Engineer: The target is an FeS cluster biogenesis domain-containing protein from Paenibacillus: MDIQLQLDPLSVERLASALSAQPGVFKLFYDTEGCGCNGVIVILVVTAPDATDILIQSEPYPFLVDRQQEQQFDSRMRLEADPNYPSFKLSSDAGLFSSNIRLKDVRVCNTD

The starting design is a 70-residue minibinder: SEREAERLMERFLRERGFSAREVQELWRSSRRLREVLEAFDREYRRRFGRPISVAEFMRLLMRFIQRNAQ

Predicted structure:
């Protein structure tokens, strides 16, 4: 399945700030650890993909999705940043996936 | 083999004039990253008989950066 993720202009700005001058790639990910009920959609910033990640269609930044989670998403989705909060909304023509998606940068260097 | 894939990537990038820094800049452009992936996948398929995974492609790019950063 070819997934397409459309980024609105404010999302692009927020993603650019989060990426900064360091290498990284974004990943759209269902995280079941934080809630314990239905999982939470987050945007991760990673340095390397997992073995099961696929690259989806998005501009200007590449996005990854775990192949095992691919069926949870639609082939055409939109990401929109909230102008008042550090969160994003993900939706498709079929409906809303989440209106409270946070960005989580996991490129953290070792502090040892 | 893993080392053959690494040599193939290194040759591929050198033939196209990429430095380690220029490879790092690919992550800022979905179009350029995809163009490189598609071009390399054609050579990878020719050599290994199967398409490259995203994970292997990214691993090979990171290896190139590590070996060629100064």
């Amino acid at each position: 399945m070819d997934i397409q993720l459309q980024l609105d202009p404010l999302s692009v700005e927020r993603l650019a700030s989060a990426l900064s001058a360091q290498p990284g790639v974004f990943k759209l990910f269902y995280d079941t650890e934080g809630c314990g009920c239905n999982g939470v959609i987050v945007i991760l910033v990673v340095t390397a993909p997992d073995a099961t990640d696929i690259l989806i269609q998005s501009e200007p930044y590449p996005f990854l999705v775990d192949r095992q989670q691919e069926q949870q998403f639609d082939s055409r989705m939109r990401l929109e940043a909230d102008p008042n909060y550090p969160s994003f909304k993900l939706s498709s023509d079929a409906g809303l996936f989440s209106s409270n998606i946070r960005l989580k940068d996991v490129r953290v260097c070792n502090t040892d | 083999s893993e080392r053959e894939a690494e040599r193939l990537m290194e040759r591929f990038l050198r033939e196209r004039g990429f430095s380690a820094r220029e490879v790092q800049e690919l992550w800022r452009s979905s179009r350029r990253l995809r163009e490189v992936l598609e071009a390399f996948d054609r050579e990878y398929r020719r050599r290994f008989g199967r398409p490259i995974s995203v994970a292997e492609f990214m691993r090979l790019l990171m290896r190139f950066i590590q070996r060629n950063a100064q």

Where do they meet?

Analyst: Mostly along target loops and neighbouring strands. From binder helix 2, Q24 rests on target P23, and R28 hydrogen-bonds to the backbone of target A21. From helix 3, S30 and R34 bond to the target backbone between I56 and P60, while L33 lies against target P62. From helix 4, V54, M58 and M62 meet target L55, P49 and A48, respectively. These structures, and every binding outcome drawn from them, are computed rather than measured.

Engineer: Each mutant is made from the best design so far, the template, and compared with it. Is S30->L predicted to be good or bad for binding?

Analyst: Bad. Binder S30 hydrogen-bonds to the backbone of target S58 and pairs its own backbone with target P60. The mutant cannot be placed reliably, so its contacts are unknown. Leucine lacks the hydroxyl and probably needs more room than this close approach allows.

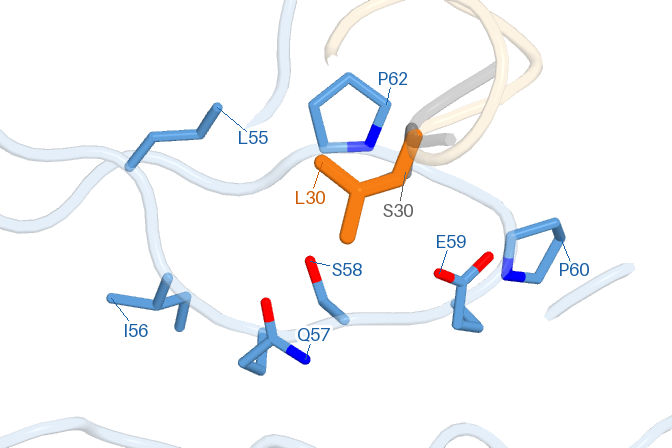
Binder S30->L, with the old side chain gray, the new one orange, and target residues including S58, P60 and P62 blue. Here and below, any dashes link polar atoms that lie close in one sampled model; the text follows the consensus of the predictions, so the two can differ.

Engineer: Where does A55->I, in helix 4, land relative to the template?

Analyst: Below it in predicted binding. Binder A55 only grazes target P49, D50 and A51, and no dependable arrangement emerges with isoleucine. A branched side chain may crowd that loop.

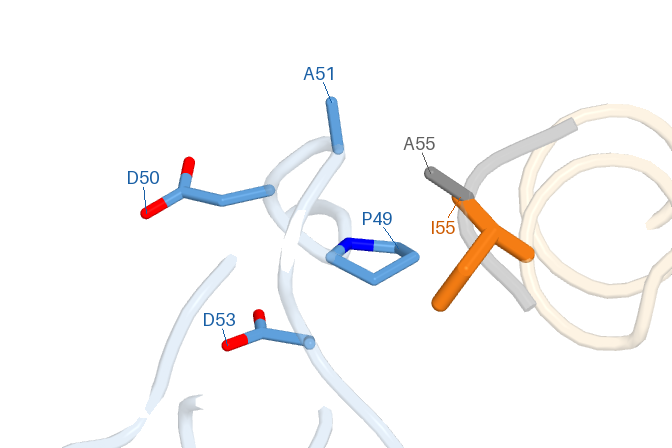
Binder A55->I beside target P49, D50, A51 and D53.

Engineer: With A55->N instead, would the binder be expected to hold on more firmly?

Analyst: No, less firmly. Asparagine could in principle hydrogen-bond to the loop that alanine skims, but the modelled complex is uncertain. Making the side chain polar does not appear to solve the problem.

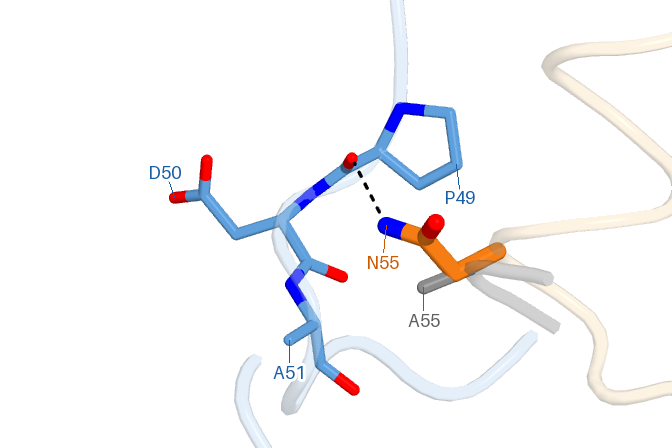
Binder A55->N beside target P49, D50 and A51.

Engineer: True or false: A55->Y costs some predicted binding.

Analyst: True, and the placement is again unreliable. Branched, polar and aromatic replacements all lose, and all are larger than alanine. That suggests limited room beside target P49 to A51, although alanine's preference for helices may also matter.

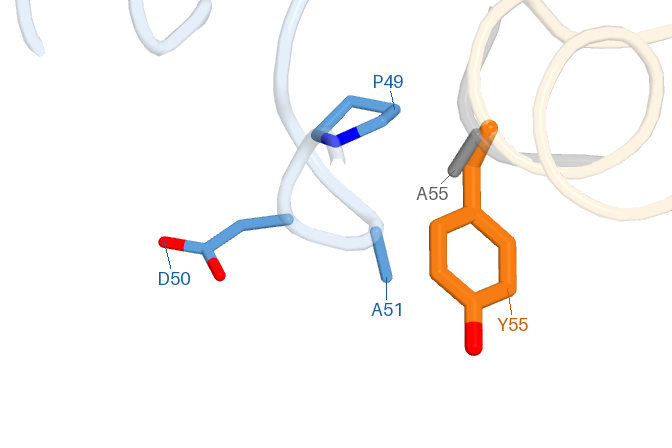
Binder A55->Y beside target P49, D50 and A51.

Engineer: Is M58->L predicted to bind better, worse or the same?

Analyst: Better, and it becomes the template. Binder M58 leans on target P49. Leucine keeps that contact and adds target L64, while binder M62 gains contact with target T47. The branched, less flexible side chain plausibly seats helix 4 more snugly on this nonpolar patch.

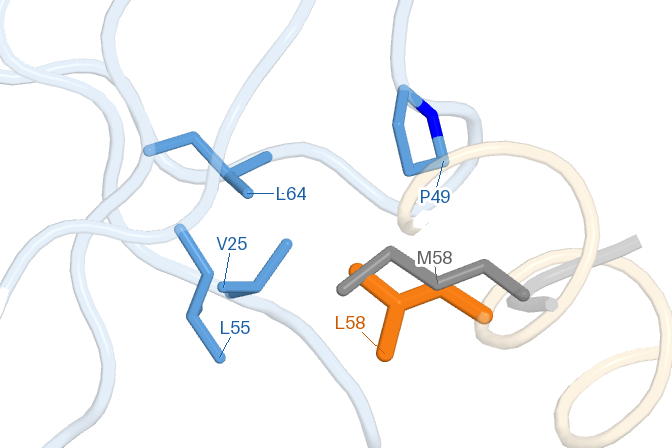
Binder M58->L among target V25, P49, L55 and L64.

Engineer: Good or bad for modelled binding: R28->H?

Analyst: Good, so it is carried forward with L58. In the template, binder R28 lies against target L19 and Y61 and bonds to the backbone of target S20. Histidine keeps L19, nestles against target A21 and Q22, and bonds to the Q22 backbone. Binder V54 and A55 also gain contacts with target I54 and P49, respectively. A compact polar ring seems to suit this loop better than a long charged chain.

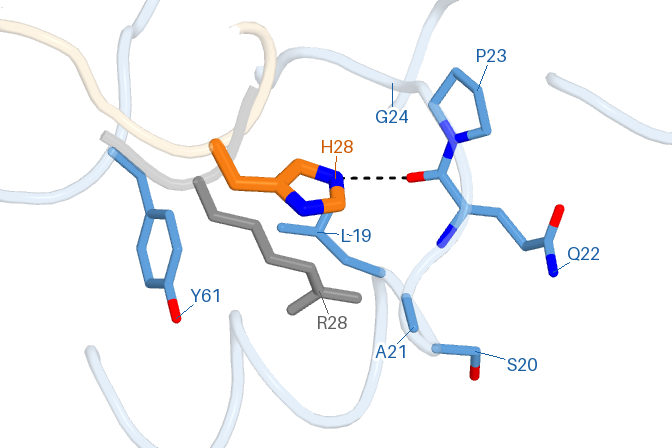
Binder R28->H with target L19 through G24 and Y61.

Engineer: Where do the predictions put Q24->L relative to this template?

Analyst: Below it. Binder Q24 only brushes target P23 here, and leucine makes fuller contact with it. However, binder H28 loses its contacts with target A21 and Q22, including the hydrogen bond. The local gain apparently fails to repay what is lost a helical turn away.

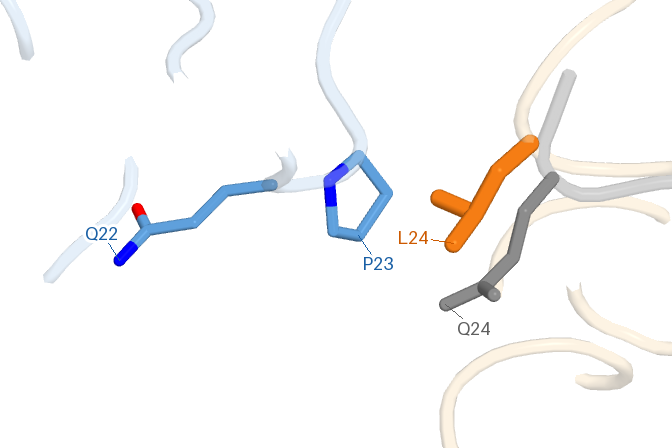
Binder Q24->L near target Q22 and P23.

Engineer: Would R34->L give a firmer predicted hold?

Analyst: No, a far weaker one. Binder R34, in helix 3, hydrogen-bonds to the backbone of target I56, which a leucine side chain cannot do. The mutant has no trustworthy placement, so the missing bond is a likely explanation only.

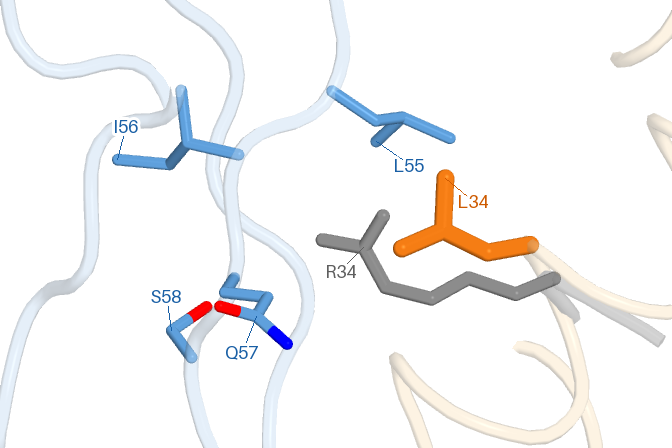
Binder R34->L alongside target L55, I56, Q57 and S58.

Engineer: True or false: S29->I is expected to cost binding.

Analyst: True, and a great deal. Binder S29 sits in the loop between helices 2 and 3, just skimming target P60 and P62. With isoleucine, the binding geometry is uncertain. Such light contacts do not explain the loss; perhaps the bulky branch distorts the turn that positions binder S30.

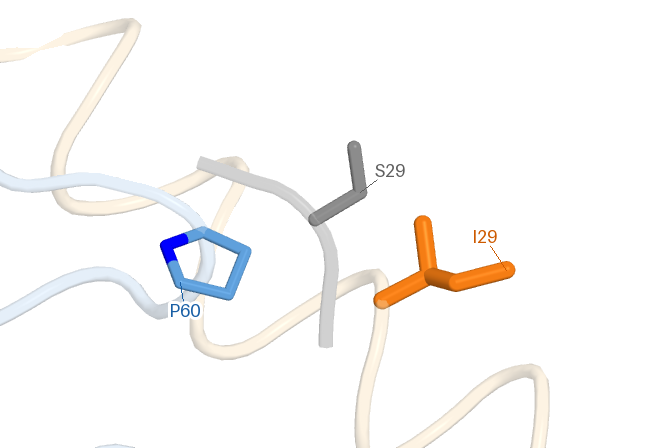
Binder S29->I near target P60, with the mutant laid onto the earlier design's pose.

Engineer: Does L33->F come out better, worse or the same?

Analyst: Far worse in predicted binding. Phenylalanine keeps leucine's contact with target P62 and adds target L55. Binder R34 also reaches that L55, and binder I65 reaches target P23. Yet binder H28 loses its hydrogen bond and packing at target A21 and Q22. The larger ring may shift the whole binder, adding contacts at the expense of more useful ones.

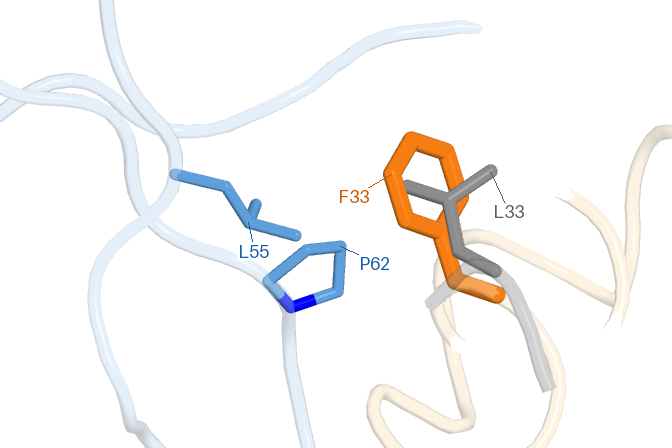
Binder L33->F with target L55 and P62.

Engineer: Is the reversal L58->M good or bad in the predictions, now that H28 is present?

Analyst: Very bad. Binder L58 rests against target P49, and restoring methionine leaves the complex poorly defined. Leucine is thus favored with either arginine or histidine at binder position 28, which supports the idea that its shape matters.

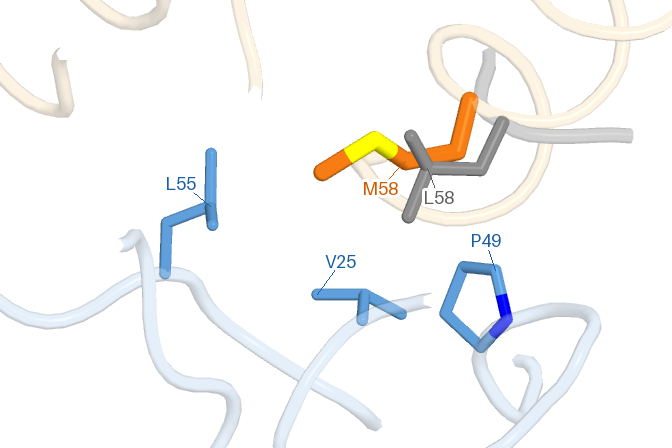
Binder L58->M among target V25, P49 and L55.

Engineer: Where does H28->M land against the template?

Analyst: Below it, as modelled. Histidine's contacts with target L19, A21 and Q22 give way to methionine lying against target Y61. Binder I65 gains target P23, but binder V54 loses target I54. Methionine cannot replace the ring's hydrogen bond to the backbone, which probably contributes.

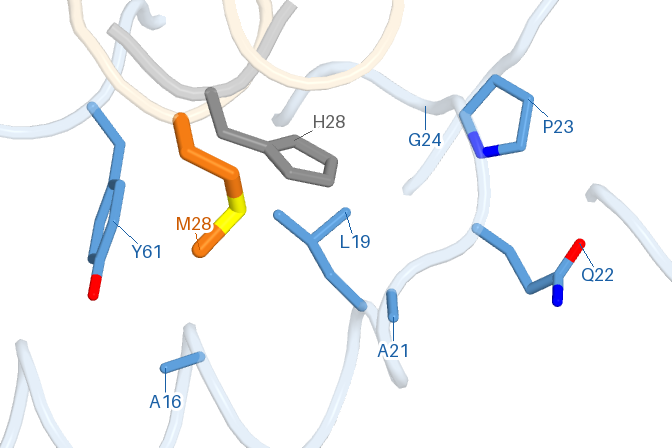
Binder H28->M with target residues including L19, A21, Q22 and Y61.

Engineer: With R31->E, would the modelled grip be firmer?

Analyst: No, much less firm. Binder R31, in helix 3, has only glancing contact with target E59. The mutant gains a backbone hydrogen bond there, and binder S29 pairs backbones with target P60, but glutamate puts a negative charge beside the negative E59. Binder W27 also loses target G24, while binder H28 loses target A21 and its bond to Q22. Repulsion plausibly unsettles the interface.

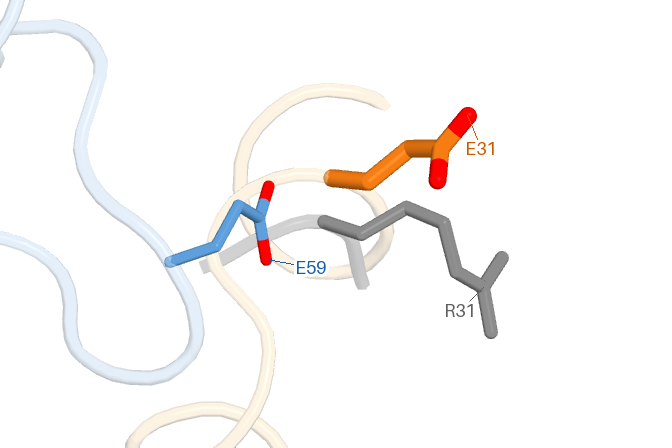
Binder R31->E next to target E59.

Engineer: True or false: R31->Y lowers predicted binding.

Analyst: True, though less severely than glutamate. Tyrosine, like arginine, hardly meets target E59, and binder V54 loses its contact with target I54. The order of positive, then neutral, then negative suggests that charge matters here even without close contact.

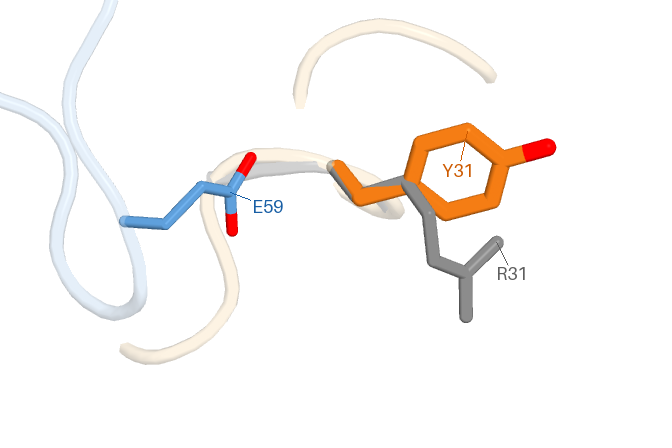
Binder R31->Y next to target E59.

Engineer: Is S30->T computed to be better, worse or the same?

Analyst: Far worse. Threonine retains serine's bonds to target S58 and P60 and its contact with target P62. It adds bonds to the backbone of target P60 and Y61, though packing against Y61 goes. Target G24 gains binder M62 but loses binder W27, and binder H28 loses target A21 and its bond to Q22. As with leucine, extra bulk may be the trouble, even with the hydroxyl preserved.

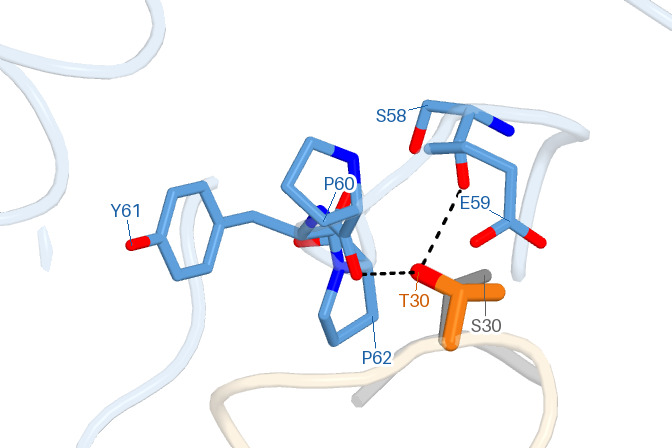
Binder S30->T against target S58 through P62.

Engineer: Good or bad for predicted binding: W27->L?

Analyst: Very good, and it becomes the template. Binder W27, in helix 2, presses against target P23, G24, V25 and T47, whereas leucine only brushes target P23, G24, V25 and P62. The gains lie elsewhere: binder Q24 bonds to the backbone of target A21 and meets target Q22, and binder I65 settles on target P23. Binder H28 gives up packing against A21 and Q22 but keeps its bond to Q22. Removing the large ring may let the surrounding residues fit the loop better.

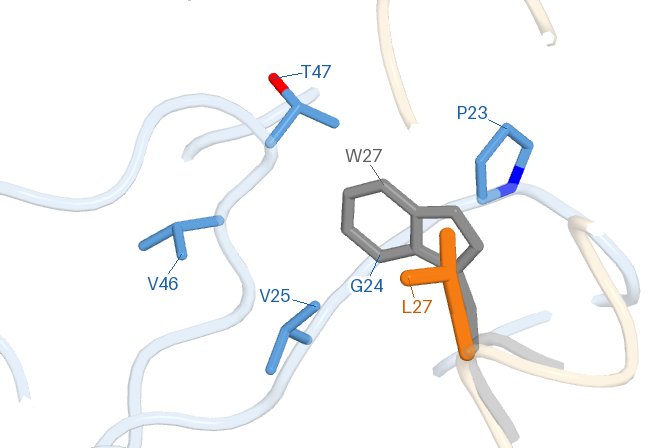
Binder W27->L with target P23, G24, V25, V46 and T47.

Engineer: Which design is best overall?

Analyst: The one carrying M58->L, R28->H and W27->L: SEREAERLMERFLRERGFSAREVQELLHSSRRLREVLEAFDREYRRRFGRPISVAEFLRLLMRFIQRNAQ

It is predicted to bind far better than the starting design, and its interface is modelled with confidence.

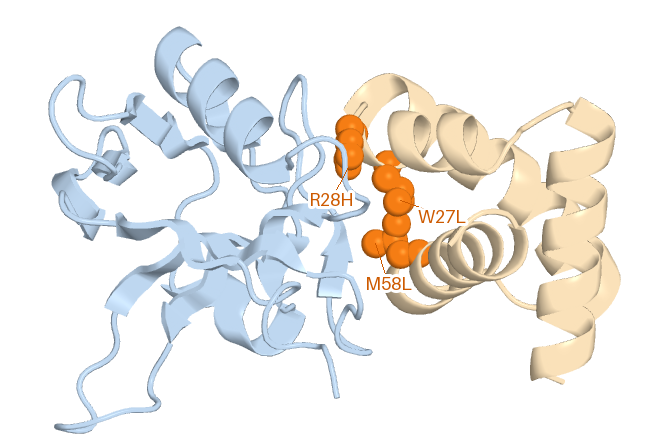
The whole final complex, with the target pale blue, the binder pale orange, and side chains that differ from the start as orange spheres.

Engineer: What does this target want from a binder?

Analyst: The predictions favor hydrogen bonds to its exposed loop backbone, supported by nonpolar side chains of moderate size. On binder helix 2, that means polar Q24 and H28 bonding to target A21, Q22 and G24, with leucine preferred over tryptophan at position 27. On helix 3, they favor a small serine at 30 against target S58 to P62, leucine at 33 on target P62, and arginine at 31 near target E59. Arginine is also preferred over leucine at binder position 34, although it is not among the final design's main contacts.

On helix 4, the favored surface is hydrophobic. Binder V54 meets target I54 and L55, a small binder A55 meets target A51, and binder L58 meets target P49 and L64. Binder M62 covers target G24 and T47, and binder I65 covers target P23.

The predictions disfavor added bulk at binder positions 29, 30, 33 and 55, a negative charge beside target E59, and nonpolar replacements for the hydrogen-bonding side chains. Extra local contact is a poor guide here: every mutant seen to lose the bond between binder H28 and target Q22 is predicted to bind worse, whatever it gains elsewhere.